Scientist: The target is a GreA/GreB family elongation factor from Cytophagales: MMTTGQKRIVTLEDYNRLMQLIEPLRVKREMPLHVEHLLARLGNAELVDQQEVGKNIITMNTKMLLKNLSNGREAQITLAYPKEANHLNSRISIFSDIGVSLLGSKRGEVVTWQTPVGQGQFCVEEVLYQPEAAKEFQL

The starting minibinder is: MSKFEKYSEEELREILQKFMNRYEEYYGDSLKPLLDINTLTKEELVKAADYLDKKIEEYKKKYLQ

Structure prediction before any mutation:
């Protein structure tokens, strides 16, 4: 059974910026299902000040090491806003299935998402760069 | 029955490389850090081809038609 009522930790800055990006999609009256899931998670999030967020929380623009639990492979990715996503730099859009699953998770947490070959499980092994921990609050 | 079952594994890997590139172009996401097509079985290659074909067609219908 998937956990219900578990809150994800999201900074106020990320929350506000994400809501501004989602609002135009709502006006078009057709919003992809995974964006609806993101909206629901934001509505249930524990909101924290960007200067107070823990170092191990996945925030926007965080670079992390993910481990695929089915084959043991690791990948470095960055969680990015949609227009900044770039496969050459492993920047995964927040509007992707895996992006939605990563926001607000913690180092050591296992996240799941639908992959091209089935349901995948990935562990957030390391947080390699978090803007808030580096005191880089613009973006 | 998937339309991709008729292809060999070598052909499917070529198809998937093209589909992954098109998916990344359309959706702005990279699947390469998370999916290594060289380790997939034929069954997995067929499933991935079906999945990506569907996503590419959904994008075309929504934004290009």
């Amino acid at each position: 059974m998937m956990t219900t009522g578990q809150k994800r930790i999201v900074t106020l800055e990320d929350y506000n910026r994400l809501m501004q990006l989602i609002e135009p999609l709502r006006v078009k009256r057709e919003m992809p299902l995974h964006v609806e899931h993101l909206l629901a998670r934001l509505g249930n999030a524990e909101l924290v000040d960007q200067q107070e967020v823990g170092k191990n929380i996945i925030t926007m623009n965080t670079k992390m090491l993910l481990k695929n639990l089915s084959n043991g492979r690791e990948a470095q990715i960055t969680l990015a806003y949609p227009k900044e996503a770039n496969h050459l730099n492993s920047r995964i859009s927040i509007f992707s299935d895996i992006g939605v699953s990563l926001l607000g998770s913690k180092r050591g947490e296992v996240v799941t998402w639908q992959t091209p070959v089935g349901q995948g499980q990935f562990c957030v092994e390391e947080v390699l760069y978090q803007p808030e921990a580096a005191k880089e609050f613009q973006l | 029955m998937s339309k991709f079952e008729k292809y060999s594994e070598e052909e499917l890997r070529e198809i998937l490389q093209k589909f992954m590139n098109r998916y990344e172009e359309y959706y702005g996401d990279s699947l390469k850090p998370l999916l290594d097509i060289n380790t997939l079985t034929k069954e997995e290659l067929v499933k991935a081809a079906d999945y990506l074909d569907k996503k590419i067609e959904e994008y075309k219908k929504k934004y290009l038609q």

All structures and binding effects here are computed, with nothing measured experimentally.

The first trial gives the binder Ser30Ile in its loop, plus Lys47Gln and Tyr51Trp in helix 2. What happens?

Colleague: The starting design has no reliable placement, so the old contacts are unknown. The modelled interaction gets much stronger, making this the baseline. Ile30 rests against target Ile92 and Ile98, Trp51 meets target Thr115 and Pro116, and Gln47 grazes that same target loop. Added hydrophobic contact probably anchors the binder, though no mutation can be credited alone.

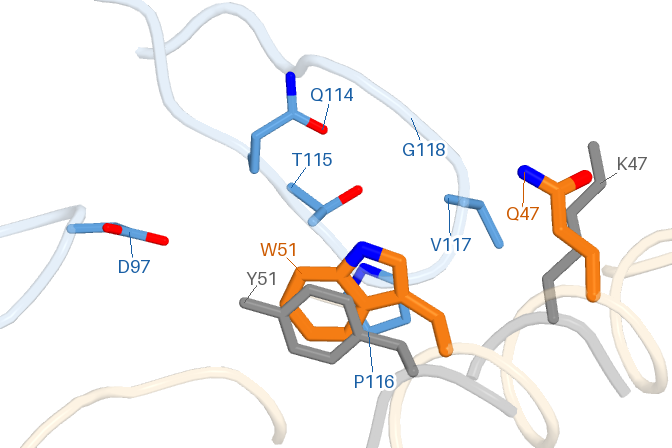
Tyr51Trp and Lys47Gln, old side chains gray and new ones orange, with target Asp97 and Gln114 through Gly118 in blue. These views use one predicted model apiece and draw its polar contacts as dashes; the description keeps to bonds found in a majority of the models.

Scientist: Next come Gly28His, Trp51Phe and Lys62Arg. Gly28 shares a backbone hydrogen bond with target Ser93, Trp51 covers target Thr115 and Pro116, and Lys62 brushes target Glu30.

Colleague: These are expected to enhance affinity, and all carry forward. His28 keeps the backbone bond and adds target Ala85, Phe51 adds target Gln114, and Arg62 hydrogen-bonds to the target's Glu30 backbone. Binder Asp36 and Lys55 gain salt bridges to target Arg73 and Asp97, respectively, suggesting a better overall fit.

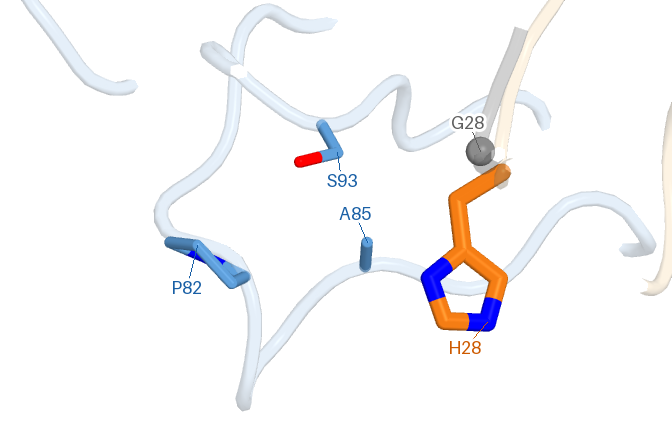
Gly28His with target Pro82, Ala85 and Ser93.

Scientist: What about His28Phe, Leu35Asp and Phe51Leu? His28 and Phe51 have those contacts, while Leu35 skims target Asn71, Arg73, Pro116 and Val117.

Colleague: Predicted affinity falls sharply, leaving no dependable pose. A charge near the target's proline and valine may be costly, as may losing the ring at binder position 51.

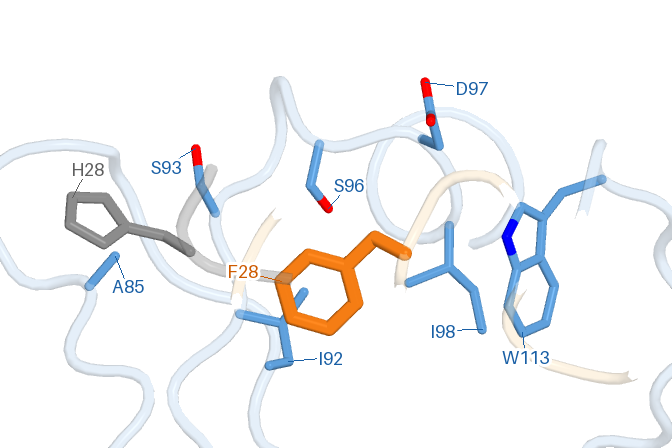
His28Phe overlaid on the earlier pose, near target Ala85, Ile92 and Ser93.

Scientist: And Glu24Asp, Tyr27Trp and Leu34Ala? Glu24 touches target His87, and Tyr27 grazes target Ser93 and Ser96. Leu34 lies against target Glu74, Ala75 and Phe122, its backbone hydrogen-bonding to target Asn68 and Asn71.

Colleague: The modelled interaction gets far weaker, and placement becomes uncertain. Alanine may leave leucine's space unfilled, although the other mutations could contribute.

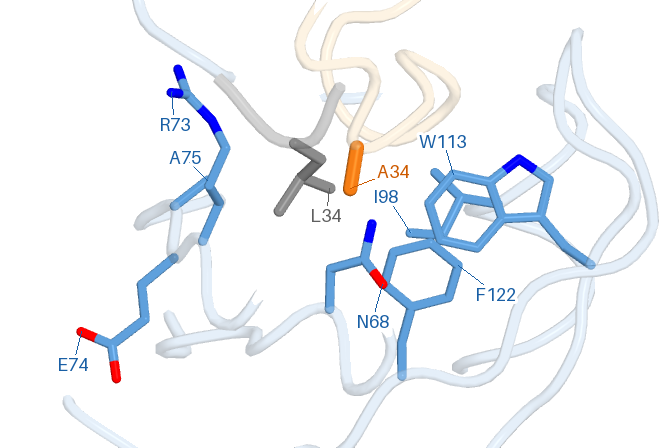
Leu34Ala overlaid on the earlier pose, with target Glu74, Ala75 and Phe122.

Scientist: How do Glu25Lys and Asp29Gln fare? Glu25 touches target His87. Asp29 contacts target Ser96 and Ile98 and bonds to the backbone of target Asp97, close to its negative charge.

Colleague: The modelled interaction gets stronger, and both join the baseline. Lys25 and Gln29 keep the packing, with Gln29 now bonding to the target's Ile98 backbone. Relieving charge repulsion plausibly helps, even though binder Tyr23 loses a hydrogen bond, and Lys55 its salt bridge, to target Asp97.

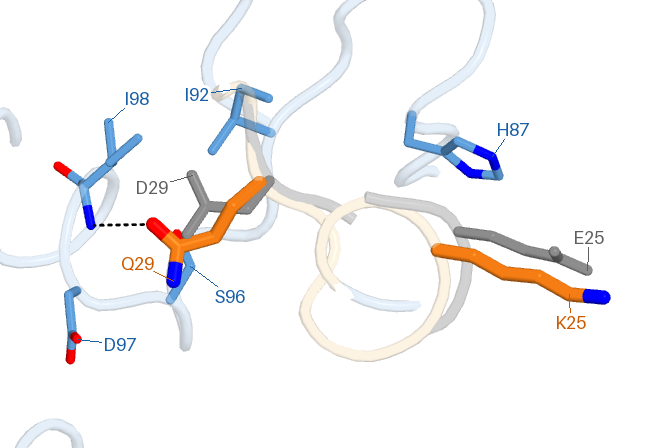
Asp29Gln and Glu25Lys with target His87, Ser96, Asp97 and Ile98.

Scientist: Asn21Asp and Thr39Glu replace residues without lasting target contacts. Do they matter?

Colleague: They are expected to reduce affinity. Neither new residue engages the target steadily, yet His28 loses its packing against target Ser93, and Gln29 its bond to target Ile98. The contacts don't explain why.

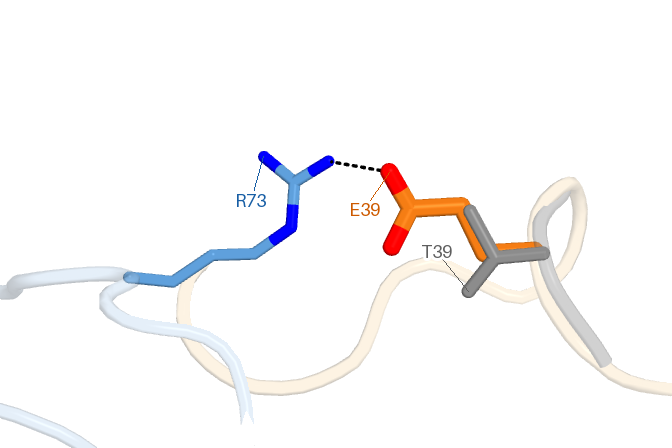
Thr39Glu with target Arg73.

Scientist: Another trial combines Met20Tyr, Thr39Glu and Phe51Trp. Of the old residues, only Phe51 holds steady contacts, with target Thr115 and Pro116.

Colleague: The computed interaction is much weaker, without a trustworthy pose. Tryptophan's bulk might interfere, but an earlier baseline accommodates it, so any penalty probably depends on context.

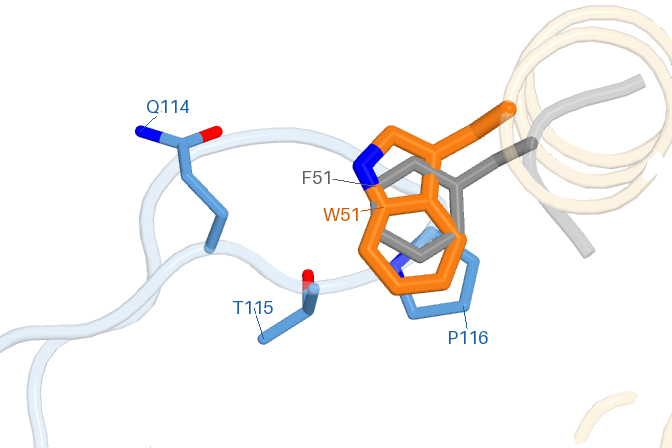
Phe51Trp with target Gln114, Thr115 and Pro116.

Scientist: What of Leu31Phe, Leu35Tyr and Gln47Leu? Both leucines rest on target Pro116, and Gln47 on target Val117.

Colleague: A large loss of affinity is predicted, and the binder has no settled position. Two aromatic rings may crowd this target loop, though their effect cannot be separated from that of Gln47Leu.

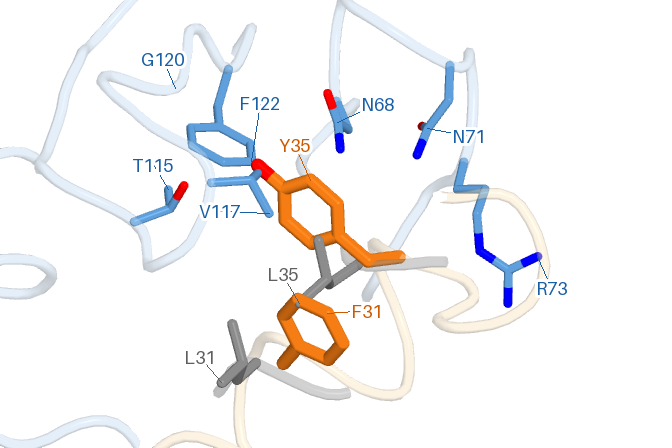
Leu35Tyr and Leu31Phe with target Arg73, Thr115, Val117 and Phe122.

Scientist: Then His28Gly, Lys32Asn and Gln47Lys? His28 contacts target Ala85 and Ser93, Lys32 brushes target Arg73, and Gln47 meets target Val117.

Colleague: The modelled interaction gets far weaker. Gly28 only skims target Arg91 and Ile92, Asn32 still brushes target Arg73, and Lys47 just reaches target Pro116. The bonds to target Ser93 and Ile98 disappear, although binder Leu31 gains target Trp113. Glycine may loosen the binder's loop.

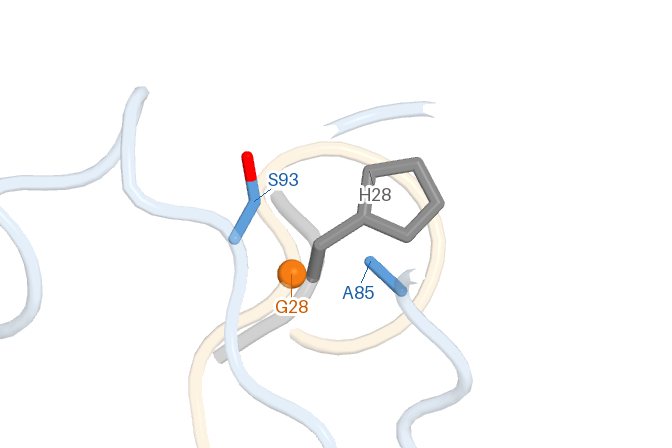
His28Gly with target Ala85 and Ser93.

Scientist: Consider Arg13Lys with Phe51Trp. Arg13 has no regular target partner, and Phe51 lies on target Thr115 and Pro116.

Colleague: Predicted affinity is essentially unchanged, so the baseline stays. Lys13 remains unengaged, Trp51 adds target Gln114, and binder Gln47 loses target Val117. Gain and loss may cancel.

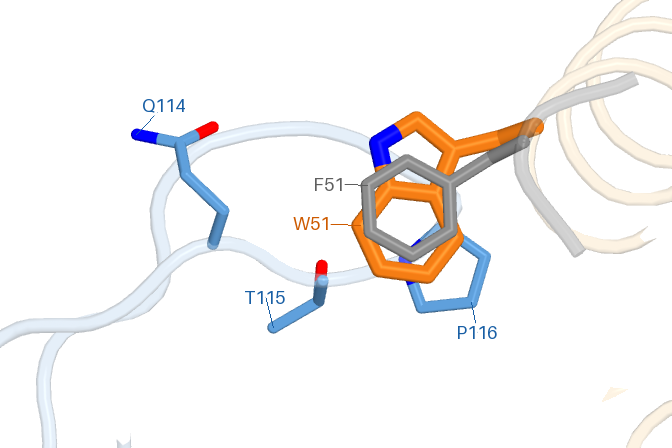
Phe51Trp beside target Gln114, Thr115 and Pro116.

Scientist: What follows from Glu24Asn, Gln29Val and Leu34Met? Glu24 touches target His87, Gln29 target Ser96 and Ile98, and Leu34 the target patch around Ala75 and Phe122.

Colleague: They are expected to reduce affinity greatly, and no reliable pose emerges. Valine lacks glutamine's hydrogen-bonding side chain, and flexible methionine may fit less snugly than leucine.

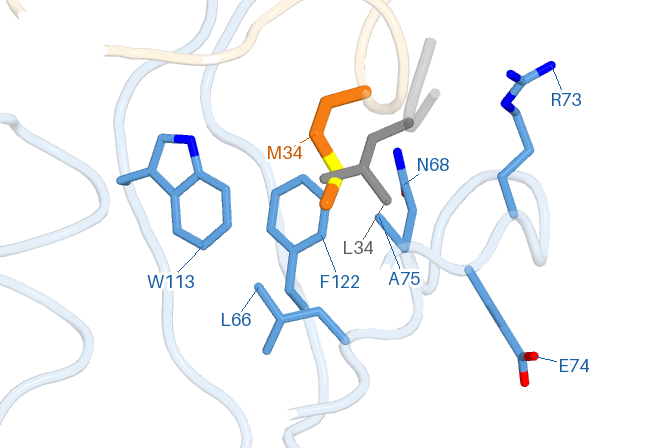
Leu34Met with target Leu66, Ala75, Trp113 and Phe122.

Scientist: And Glu24Trp, Gln29Asp and Ala48Gly? Glu24 and Gln29 have those same partners, while Ala48 sits against target Pro116.

Colleague: The modelled interaction weakens greatly, with no clear placement. Aspartate could restore repulsion with target Asp97, but earlier baselines tolerate it, so the bulky tryptophan or a helix-loosening glycine probably contributes.

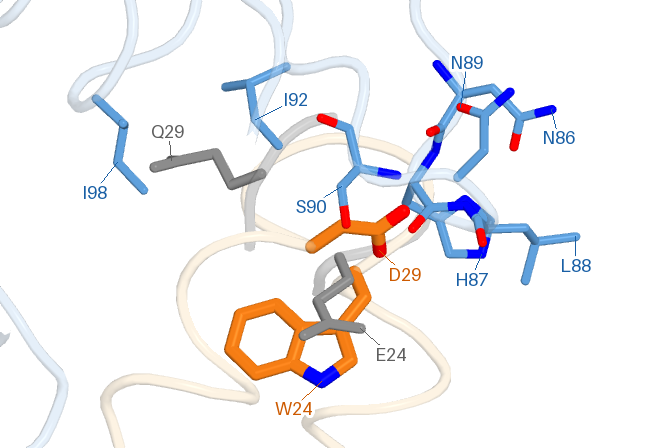
Gln29Asp and Glu24Trp overlaid on the earlier pose, with target His87, Ile92 and Ile98.

Scientist: Now take Met20Tyr, Lys32Arg and Thr39Glu. Lys32 grazes target Arg73, and the other two lack steady contacts.

Colleague: This set is expected to enhance affinity and becomes the baseline. Glu39 forms a salt bridge with target Arg73, while Tyr20 and Arg32 have no lasting partners. Binder Gln29 adds a bond to the target's Asp97 backbone, and binder Leu35 and Glu44 meet target Val117. The bridge may help, but Thr39Glu also appears in two losing trials, once with Met20Tyr, so its companions seem to matter.

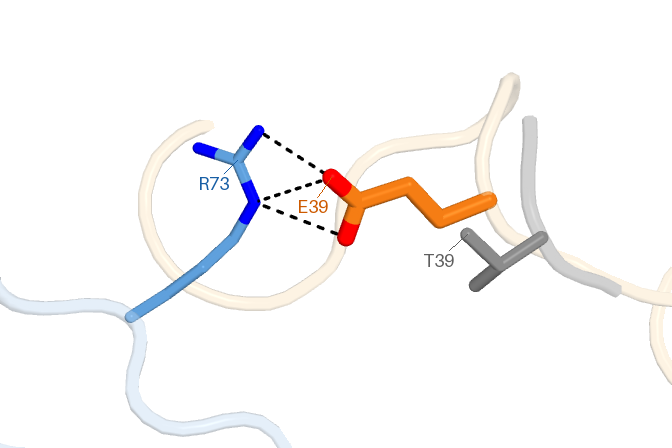
Thr39Glu beside target Arg73.

Scientist: How about Glu24Tyr, His28Leu and Gln29Val? Glu24 contacts target His87, His28 target Ala85 and Ser93, and Gln29 target Ser96 through Ile98.

Colleague: Expected affinity drops steeply, and the binder cannot be placed with confidence. Valine would forfeit any side-chain bonds to the target backbone, one possible cause among three mutations.

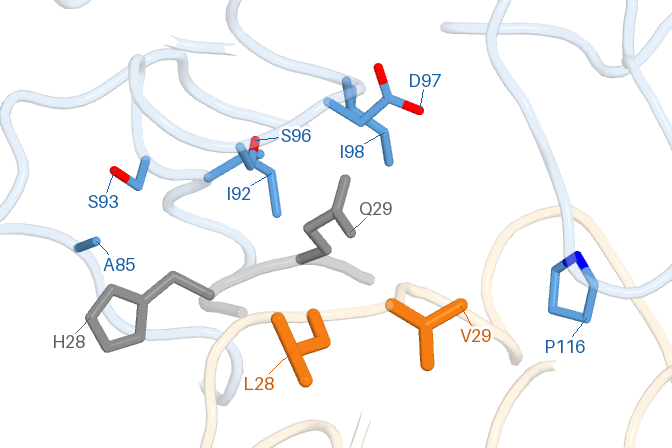
Gln29Val and His28Leu overlaid on the earlier pose, with target Ala85, Ser93, Asp97 and Ile98.

Scientist: What do Gln29Glu, Pro33Leu and Asp36Leu do? Gln29 bonds to the target backbone at Asp97 and Ile98, Pro33 touches target Ala75, and Asp36 pairs with target Arg73.

Colleague: They make the modelled interaction much weaker, with no dependable pose. Likely costs include a negative charge near target Asp97, a less rigid loop and a lost salt bridge.

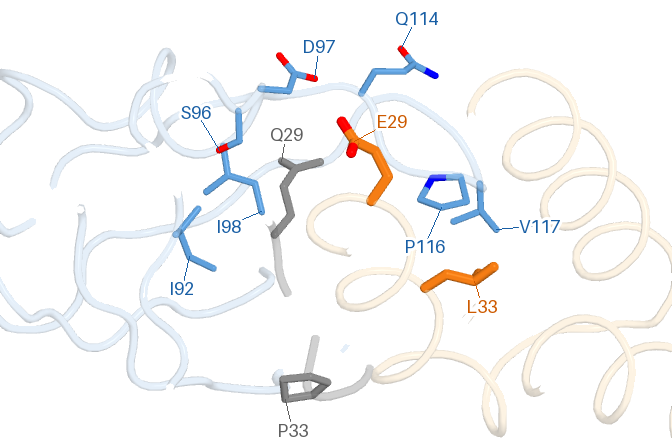
Gln29Glu and Pro33Leu overlaid on the earlier pose, with target Ser96, Asp97, Ile98 and Pro116.

Scientist: And Tyr23Phe with Phe51Trp? Tyr23 has no steady target contact, and Phe51 covers target Gln114 through Pro116.

Colleague: The pair is expected to reduce affinity greatly, leaving placement unresolved. Tryptophan's earlier tolerance casts suspicion on losing the tyrosine hydroxyl, but the baseline has changed since, and the contacts don't settle it.

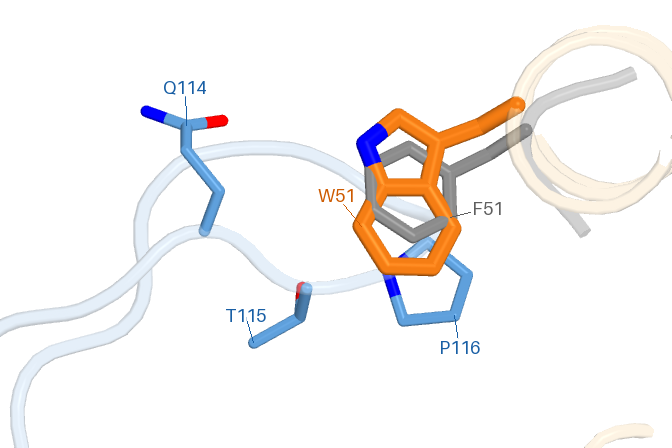
Phe51Trp near target Gln114, Thr115 and Pro116.

Scientist: Which design is best overall?

Colleague: The baseline that gains Met20Tyr, Lys32Arg and Thr39Glu, with a confident interface and far stronger predicted binding than the start: MSKFEKYSEEELREILQKFYNRYEKYYHQILRPLLDINELTKEELVQAADFLDKKIEEYKKRYLQ

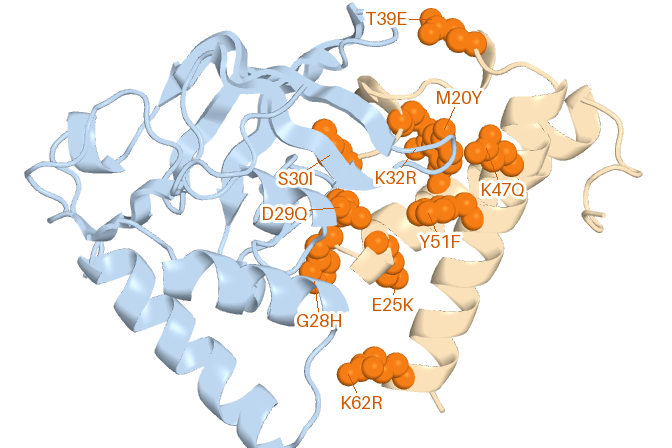
The final complex, target pale blue and binder pale orange, with side chains that differ from the start as orange spheres.

Scientist: What does this target want from a binder?

Colleague: The predictions favor a loop carrying aliphatic side chains: Ile30 against target Ile77, Ser90 and Ile92, Leu34 against target Ala75 and Phe122, and Leu31 and Leu35 against target Pro116. From helix 2, Gln47, Ala48, Leu52 and an aromatic Phe51 gather around the target's Pro116 and Val117.

They also favor specific polar partners: His28 pairing backbones with target Ser93, a neutral Gln29 bonding to the target backbone at Asp97 and Ile98, and acidic Asp36 and Glu39 facing target Arg73.

They disfavor sets that put an acid or valine at binder position 29, replace His28 or Leu34, or add charge or bulk at position 35, while tryptophan at 51 shows no advantage over phenylalanine. Because mutations come in groups, each single-position preference remains an inference.